User: A loop phenylalanine stands out in a mostly polar site on this Oceanirhabdus phosphoesterase. What does a nanobody need to bind there?

Target: MKIAVLSDTHGNKSMMSRAVEKIQHCDVVIHLGDNDRDVEYLRRYIELPFHVVRGNCDFGSKAPNELLQHVGGKKILMTHGHKYNVKYSLMRLIYRGEEADADIILFGHTHAPMKEYNQNTLIMNPGSVGNPRMGPATIGLIEIKGEVIQSSIVEI

Starting nanobody: QVQLVESGGGLVQAGDSLRLSCAASGRTFDIDAMGWFRQAPGKERERVASIDVDTDDTDYADSVKGRFTISRDNAKRTLYLQMNTLKPEDTAVYYCAAADEDDNIYWGQGTQVTVSS

The predicted pose of the binder on its target:
């Protein structure tokens, strides 16, 4: 199971096209919001299933602000992160992940890539496709092989 | 708990400019996104522009890119929409919107913009 993780695309079609080139080999795409409507653009170029959550700038979106899904046999918590105040601390998000017994926690909002393990839990921010804060635009890639989770942050 | 008041609308000619203002008051400390929407007669309300309060990242509807600019003055708690090169199809009621950390949305009363040919 190969998972592409995108966040904070902010309508940047040029950068989204570069992201599309990097994710053609994946099985599923996760979009973490800002802006969830960018999925309509991405679907023109990628015939993959999408999981979508809304960000703080996605006014009136029908996308949920959080998803908890089994993907490749792993429980993945997906959120933009704004409702957990991830710009200040990951504490509330980590508690939510523990409460949900998540194997993987995905968040955005900060526009800064992050990949950390808390014991057996992967915590990842893929960074921003459309407007990175420090460094290049990035995406996340996750591969699940049985019980093994492999992850990387990839520059685009 | 957030109050939004728009101003700056009016009647103008095609090609003119207008600047809309939105004054925010009340509990603004947990607002993390703001935006402008518009509703033309017989149409659904549509997003015009949005801004992330913390990062100042902006996003625009395709129909206004290059003509409209969203900005804010944090000290005055004011959101702006600079509208240049106005067209008759920009005629609408323009609404200010704000979202808090819990995704509650607060709307202003709207200000009419009318662009005559």
């Amino acid at each position: 199971m190969k998972i592409a993780v995108l966040s904070d695309t902010h309508g940047n079609k040029s950068m989204m096209s570069r992201a599309v080139e990097k994710i053609q080999h994946c099985d599923v795409v996760i979009h973490l919001g800002d802006n969830d409507r960018d999925v309509e653009y991405l679907r023109r170029y990628i015939e993959l299933p999408f999981h979508v959550v809304r960000g703080n700038c996605d006014f009136g979106s029908k996308a949920p602000n959080e998803l908890l899904q089994h993907v490749g046999g792993k429980k993945i918590l997906m959120t933009h992160g704004h409702k957990y105040n991830v710009k200040y601390s990951l504490m509330r998000l980590i508690y939510r992940g523990e409460e949900a017994d998540a194997d993987i926690i995905l968040f955005g909002h900060t526009h800064a890539p992050m990949k950390e393990y808390n014991q057996n839990t992967l915590i990842m921010n893929p960074g921003s496709v459309g407007n990175p804060r420090m460094g290049p635009a990035t995406i996340g890639l996750i591969e699940i092989k049985g019980e093994v989770i492999q992850s990387s942050i990839v520059e685009i | 708990q957030v109050q939004l008041v728009e101003s700056g609308g009016g009647l103008v000619q095609a090609g003119d400019s207008l600047r809309l203002s939105c004054a925010a008051s009340g509990r603004t400390f947990d607002i993390d996104a703001m935006g402008w929407f518009r509703q033309a007669p017989g149409k659904e309300r549509e997003r015009v522009a949005s801004i992330d309060v913390d990062t100042d990242d902006t996003d625009y509807a395709d129909s206004v890119k290059g003509r409209f600019t969203i900005s804010r003055d944090n000290a005055k708690r004011t959101l702006y929409l600079q509208m240049n090169t106005l067209k008759p199809e920009d005629t609408a009621v323009y609404y200010c919107a704000a979202a808090d950390e819990d995704d509650n949305i607060y709307w202003g009363q709207g200000t009419q913009v009318t662009v005559s040919s």

Advisor: That residue is target F59, which initially touches binder F37, A33, A97, A99 and I105, numbered sequentially along each chain. Every structure and outcome here comes from a model's predictions, not from measurement.

User: What if the binder gets D to Q at position 32, A to I at 99 and I to T at 105?

Advisor: D32 makes a backbone hydrogen bond to target N56, while A99 and I105 rest against F59. Predicted affinity increases greatly, and this mutant becomes the baseline. Q32 only touches N56, I99 spans target C57, D58 and F59, and T105 adds a hydrogen bond to target G60's backbone. Fuller coverage of this loop probably helps, though no edit is isolated.

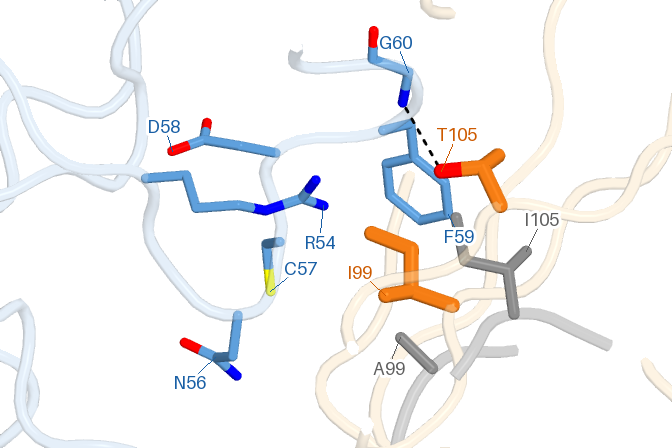
Edits at 99 and 105 beside target C57 to G60, with old side chains gray, new ones orange and target residues blue. Throughout, dashed lines are the polar contacts of just the one model drawn; some don't hold up in repeat predictions, and the text doesn't count them.

User: And D to Q at position 59 with I to V at 99?

Advisor: Binder D59 hydrogen-bonds to target H10, and I99 covers the F59 loop. Predicted affinity decreases sharply. Q59 keeps the bond, but V99 loses target C57 and D58, suggesting that valine is too short.

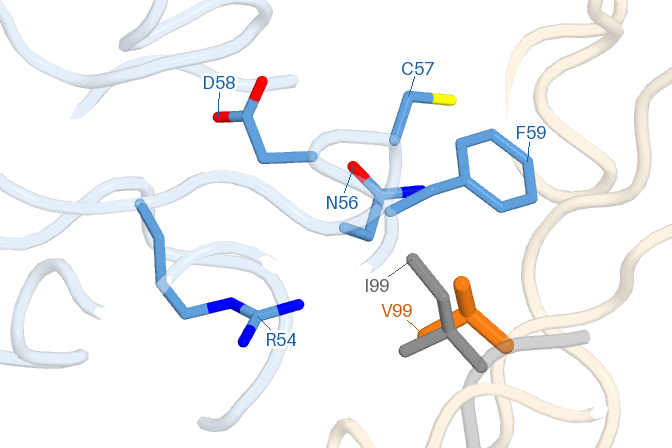
I to V at 99, near target C57, D58 and F59.

User: G to N at position 35, T to L at 55 and I to Q at 99?

Advisor: G35 grazes target F59, T55 grazes K87, and I99 lies along the loop. The combination is predicted to be very damaging. No reliable complex emerges, so any explanation is tentative, but glutamine may be too polar beside the ring.

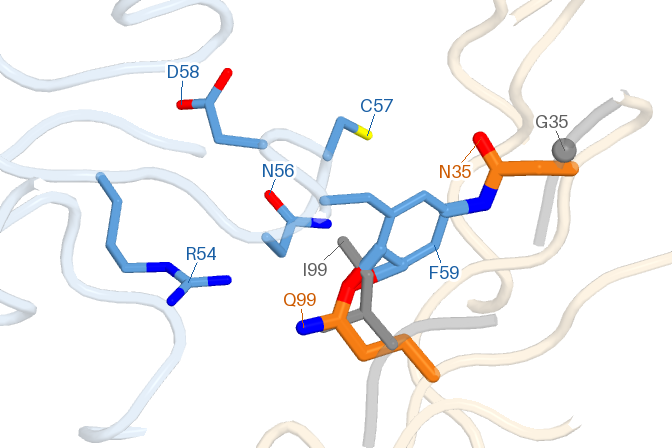
Edits at 35 and 99, near target C57 and F59.

User: M to L at position 34, D to Q at 52 and I to Y at 99?

Advisor: M34 skims target F59, D52 hydrogen-bonds to target N56, and I99 covers the loop. This mutant is far less likely to bind, by the model. Its placement is uncertain; tyrosine may be too bulky for isoleucine's space.

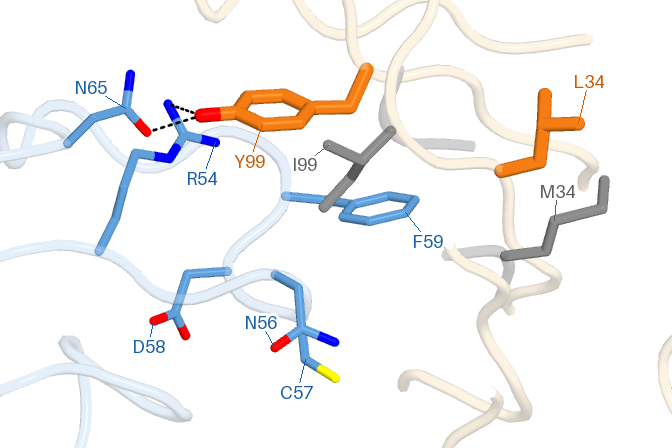
Edits at 34 and 99, near target D58 and F59.

User: A to Q at position 33, D to E at 52 and D to G at 103?

Advisor: A33 touches target C57 and D52 bonds to N56. D103 forms salt bridges with target R54 and K83 and hydrogen bonds with N65 and H82. The edits are predicted to be strongly deleterious. There is no dependable pose, but glycine cannot replace those side-chain interactions.

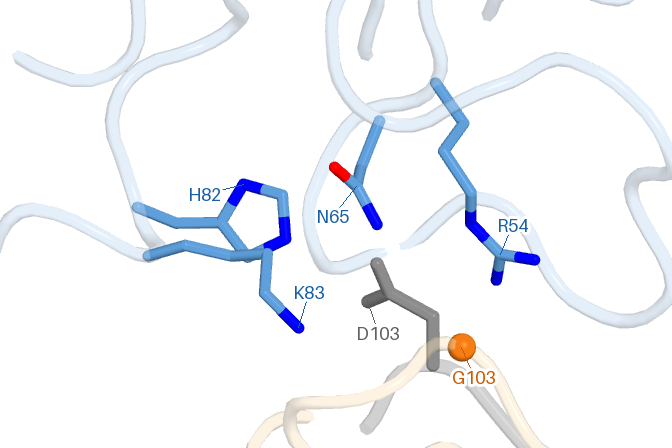
D to G at 103, overlaid on the baseline pose near target R54 and K83.

User: Q to T at position 32, I to D at 99 and E to W at 101?

Advisor: Q32 touches target N56, I99 covers the loop, and E101 has a backbone hydrogen bond with target K83. Predicted affinity decreases steeply, leaving no clear binding geometry. Burying a charge against F59 is one plausible cost.

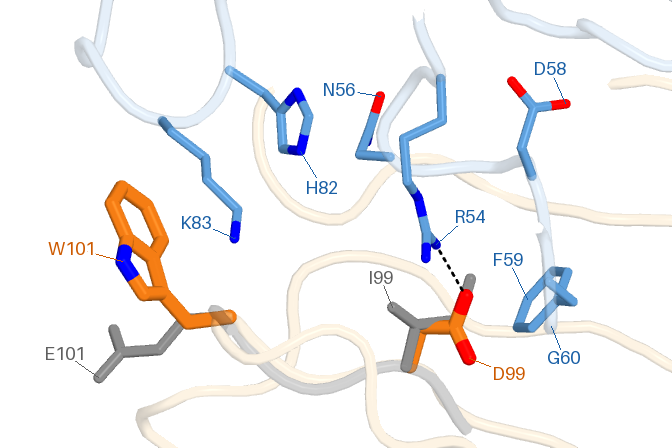
Edits at 99 and 101, near target F59 and K83.

User: A to S at position 33, D to Y at 59 and D to S at 103?

Advisor: These residues meet target C57, H10 and the basic R54 and K83 patch, respectively. The model finds binding much less likely and settles on no pose. Losing the charge at 103 may contribute.

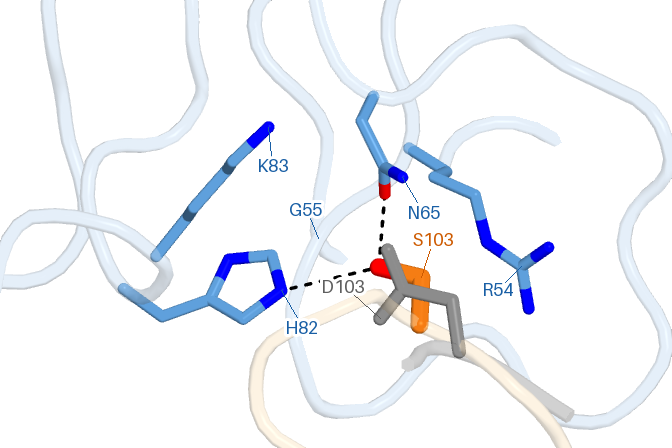
D to S at 103, near target R54, H82 and K83.

User: M to V at position 34, D to L at 52 and D to E at 102?

Advisor: M34 and D102 only brush target F59 and K83, while D52 bonds to N56. This set is predicted to be highly damaging. The new contacts are unresolved, though leucine's side chain cannot make that hydrogen bond.

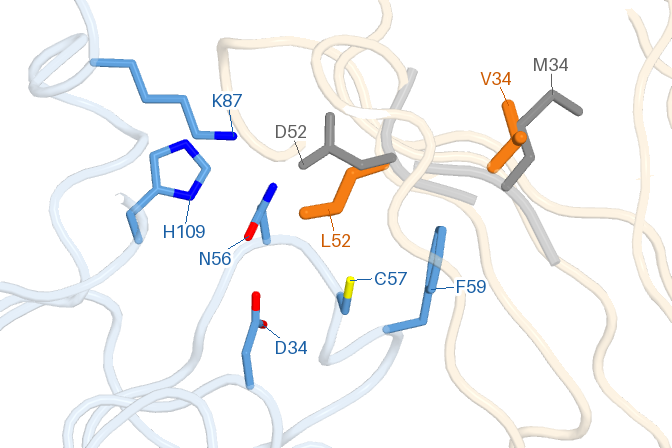
Edits at 34 and 52, near target N56 and F59.

User: D to V at position 59, A to G at 97 and D to T at 103?

Advisor: Binder D59 bonds to target H10, A97 touches F59, and D103 pairs with the basic patch. Predicted affinity decreases greatly, with no trustworthy pose. Each edit removes a contacting group, so any could be responsible.

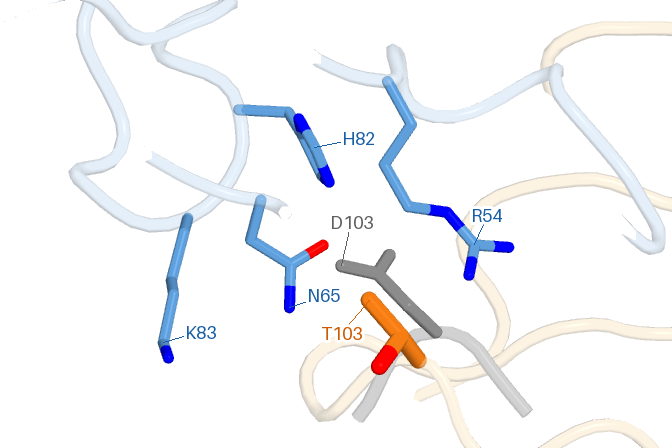
D to T at 103, near target R54, N65 and K83.

User: V to L at position 53 and T to I at 55?

Advisor: V53 has no consistent contact, and T55 hardly reaches target K87. The pair is predicted to be beneficial and joins the baseline. I55 lies against target K87, H109 and H111, with a backbone hydrogen bond to R133. Binder D54 gains bonds to K87 and H109, although binder D57 loses its R133 salt bridge. Isoleucine's larger nonpolar surface is the likelier cause, but L53, still out of contact, could act indirectly.

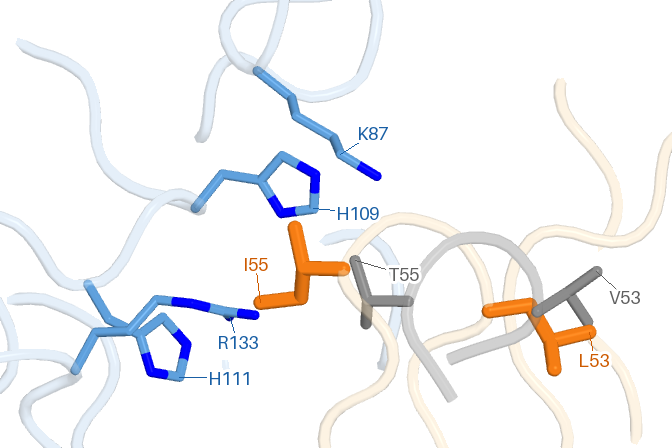
Edits at 53 and 55, with target K87, H109, H111 and R133.

User: A to L at position 33 and D to T at 52?

Advisor: Both touch target C57, and D52 also bonds to N56 near the target's acidic D34. This mutant is much less likely to bind, by the model, and cannot be placed reliably. Leucine may crowd C57, or threonine may fit poorly.

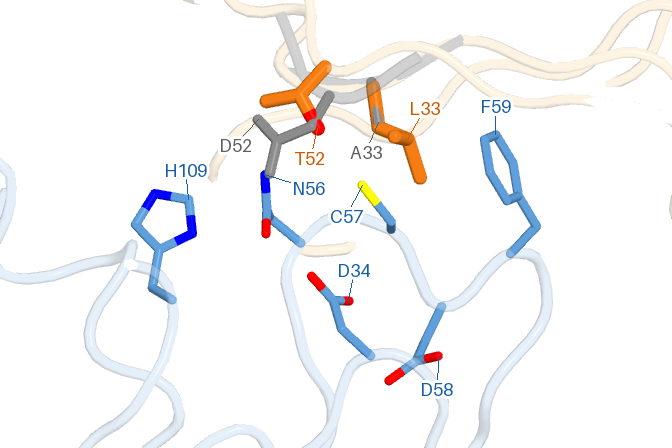
Edits at 33 and 52, overlaid on the baseline pose near target N56 and C57.

User: D to L at position 52 and A to S at 97?

Advisor: D52 bonds to target N56, and A97 sits against F59. The pair is predicted to be severely deleterious. No convincing complex forms, perhaps because a polar contact turns greasy and a greasy one turns polar.

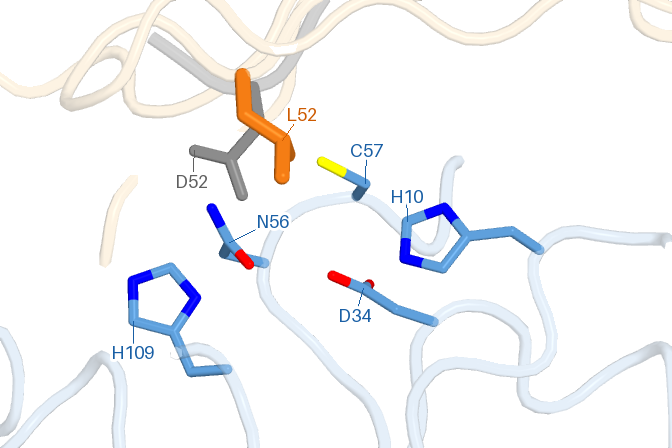
D to L at 52, overlaid on the baseline pose near target D34 and N56.

User: A to P at position 33 and S to T at 50?

Advisor: A33 touches target C57, and S50 touches F59. Predicted affinity decreases. P33 reaches target N56, C57 and F59, and T50 keeps F59, but binder Q32 loses N56 and binder D54 loses its K87 bond. Proline may shift the neighbouring loops, outweighing a restored salt bridge to target R133.

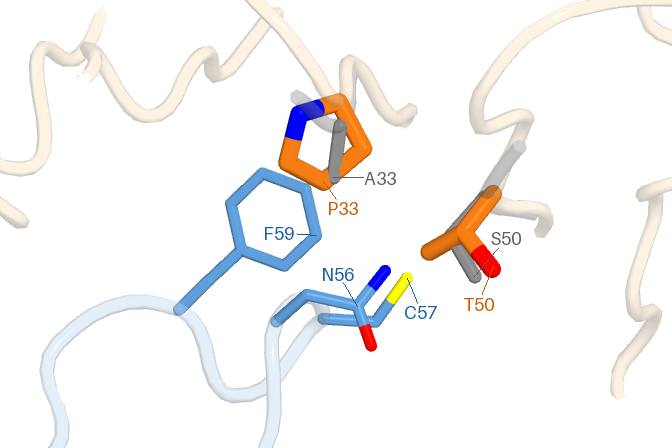
Edits at 33 and 50, near target N56, C57 and F59.

User: T to V at position 58, A to D at 97 and I to F at 99?

Advisor: T58 grazes target N131, while A97 and I99 press against F59. The edits are predicted to be very damaging. The pose is uncertain, but added charge and bulk could both disrupt the fit around F59.

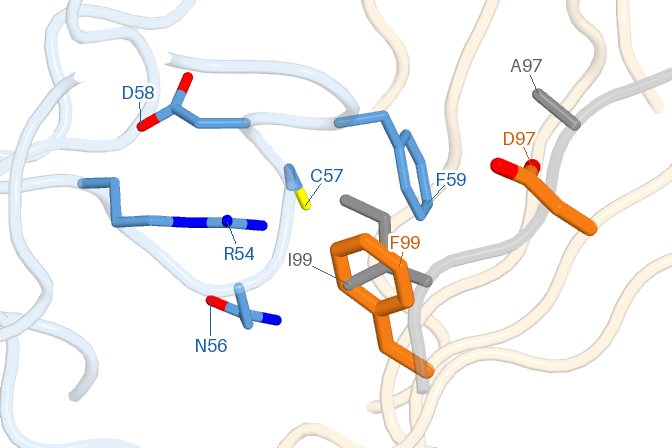
Edits at 97 and 99, near target C57 and F59.

User: D to Q at position 102 and D to E at 103?

Advisor: D102 brushes target K83, and D103 engages R54, N65, H82 and K83. Binding is less likely, by the model. Q102 makes no lasting contact. E103 salt-bridges R54 and still bonds to N65, but loses the H82 bond, the R54 backbone bond and the K83 salt bridge. Length seems to matter alongside charge.

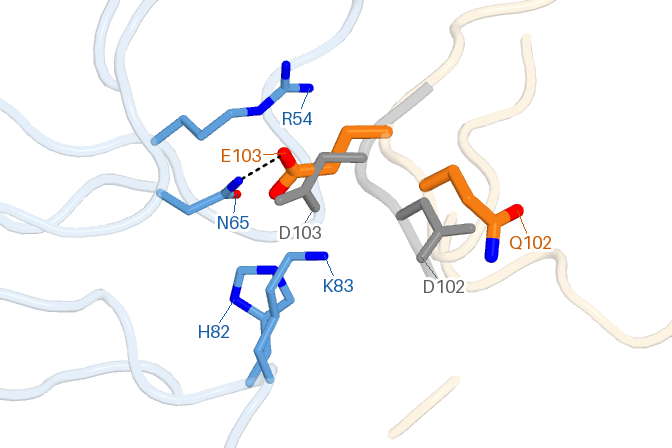
Edits at 102 and 103, near target R54, N65, H82 and K83.

User: T to I at position 58, D to S at 102 and N to E at 104?

Advisor: T58 and D102 skim target N131 and K83, and N104 has no regular partner. The set is predicted to be advantageous and enters the baseline. S102 still only skims K83, and I58 and E104 make no stable contact, so the contacts do not explain the gain.

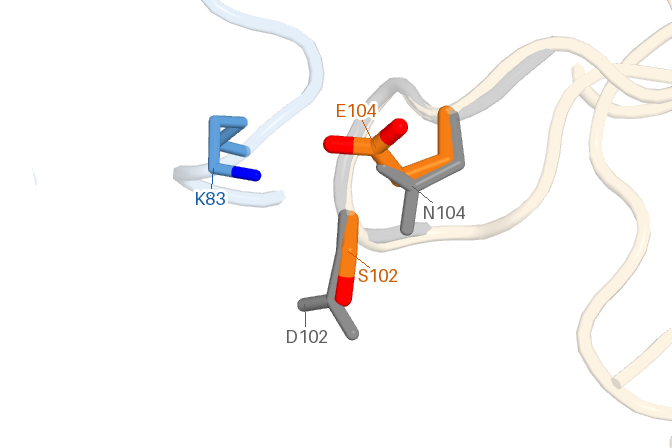
Edits at 102 and 104, with target K83.

User: D to S at position 52 and D to N at 57?

Advisor: D52 bonds to target N56 and touches C57, while binder D57 bonds to target N131. Predicted affinity decreases sharply. Both bonds survive and N57 adds one to target H10, but S52 loses C57, and packing on target H109 and H111 thins. Those losses may outweigh removing a like charge near target D34.

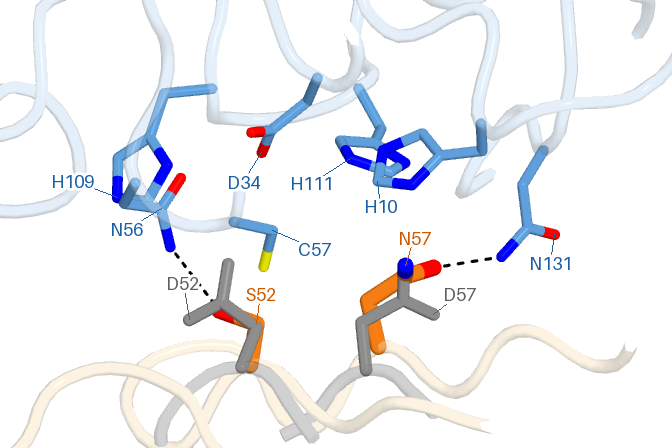
Edits at 52 and 57, near target H10, N56 and N131.

User: G to R at position 35, D to Q at 52 and D to Q at 56?

Advisor: Binder G35 and D56 lightly touch target F59 and R133, and D52 bonds to target N56. This mutant is far less likely to bind, by the model, and has no credible pose. Arginine may not fit in glycine's place, and losing D52 may add to the cost.

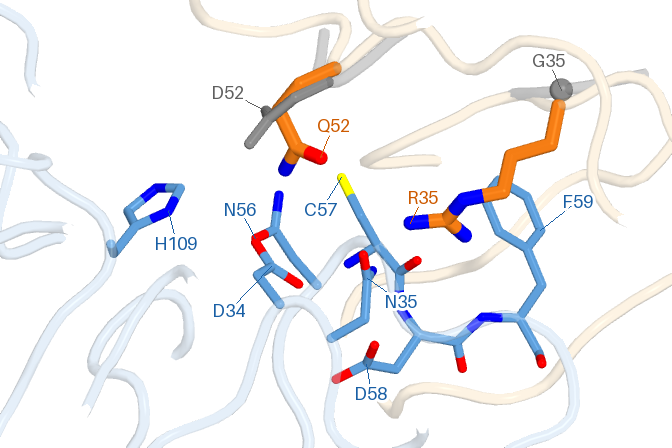
Edits at 35 and 52, overlaid on the baseline pose near target N56 and F59.

User: Which design is best overall, and what does this target want?

Advisor: The current baseline is far more likely to bind than the start, by the model. It carries Q32, L53, I55, I58, I99, S102, E104 and T105.

Its sequence: QVQLVESGGGLVQAGDSLRLSCAASGRTFDIQAMGWFRQAPGKERERVASIDLDIDDIDYADSVKGRFTISRDNAKRTLYLQMNTLKPEDTAVYYCAAIDESDETYWGQGTQVTVSS

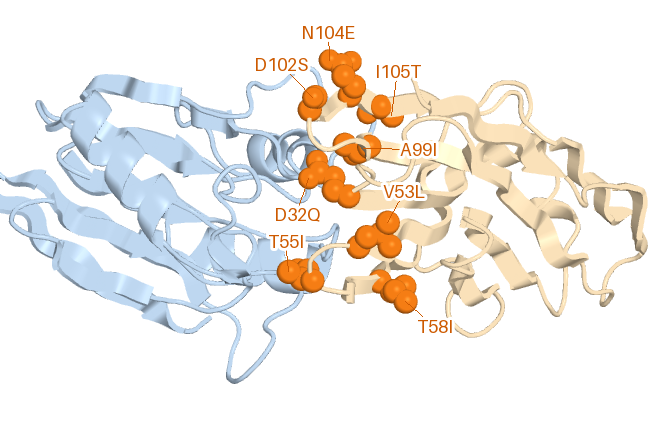
The final complex, with the target pale blue, the binder pale orange and changed side chains as orange spheres.

The predictions favor a snug, largely nonpolar cradle for target F59, built from binder F37, S50, A97, I99, T105 and W107, with T105 also bonding to target G60. They favor a short acid at 103 for the patch of target R54, N65, H82 and K83, and probably a branched nonpolar residue at 55 against target H109 and H111. Small A33 and acidic D52 meet target C57, while binder D52, D57 and D59 hydrogen-bond to target N56, N131 and H10, respectively.

They argue against shrinking, enlarging or adding polarity to I99, lengthening or neutralizing D103, and replacing D52, A33 or A97. Every mutant combines edits, so these preferences for single positions remain inferences.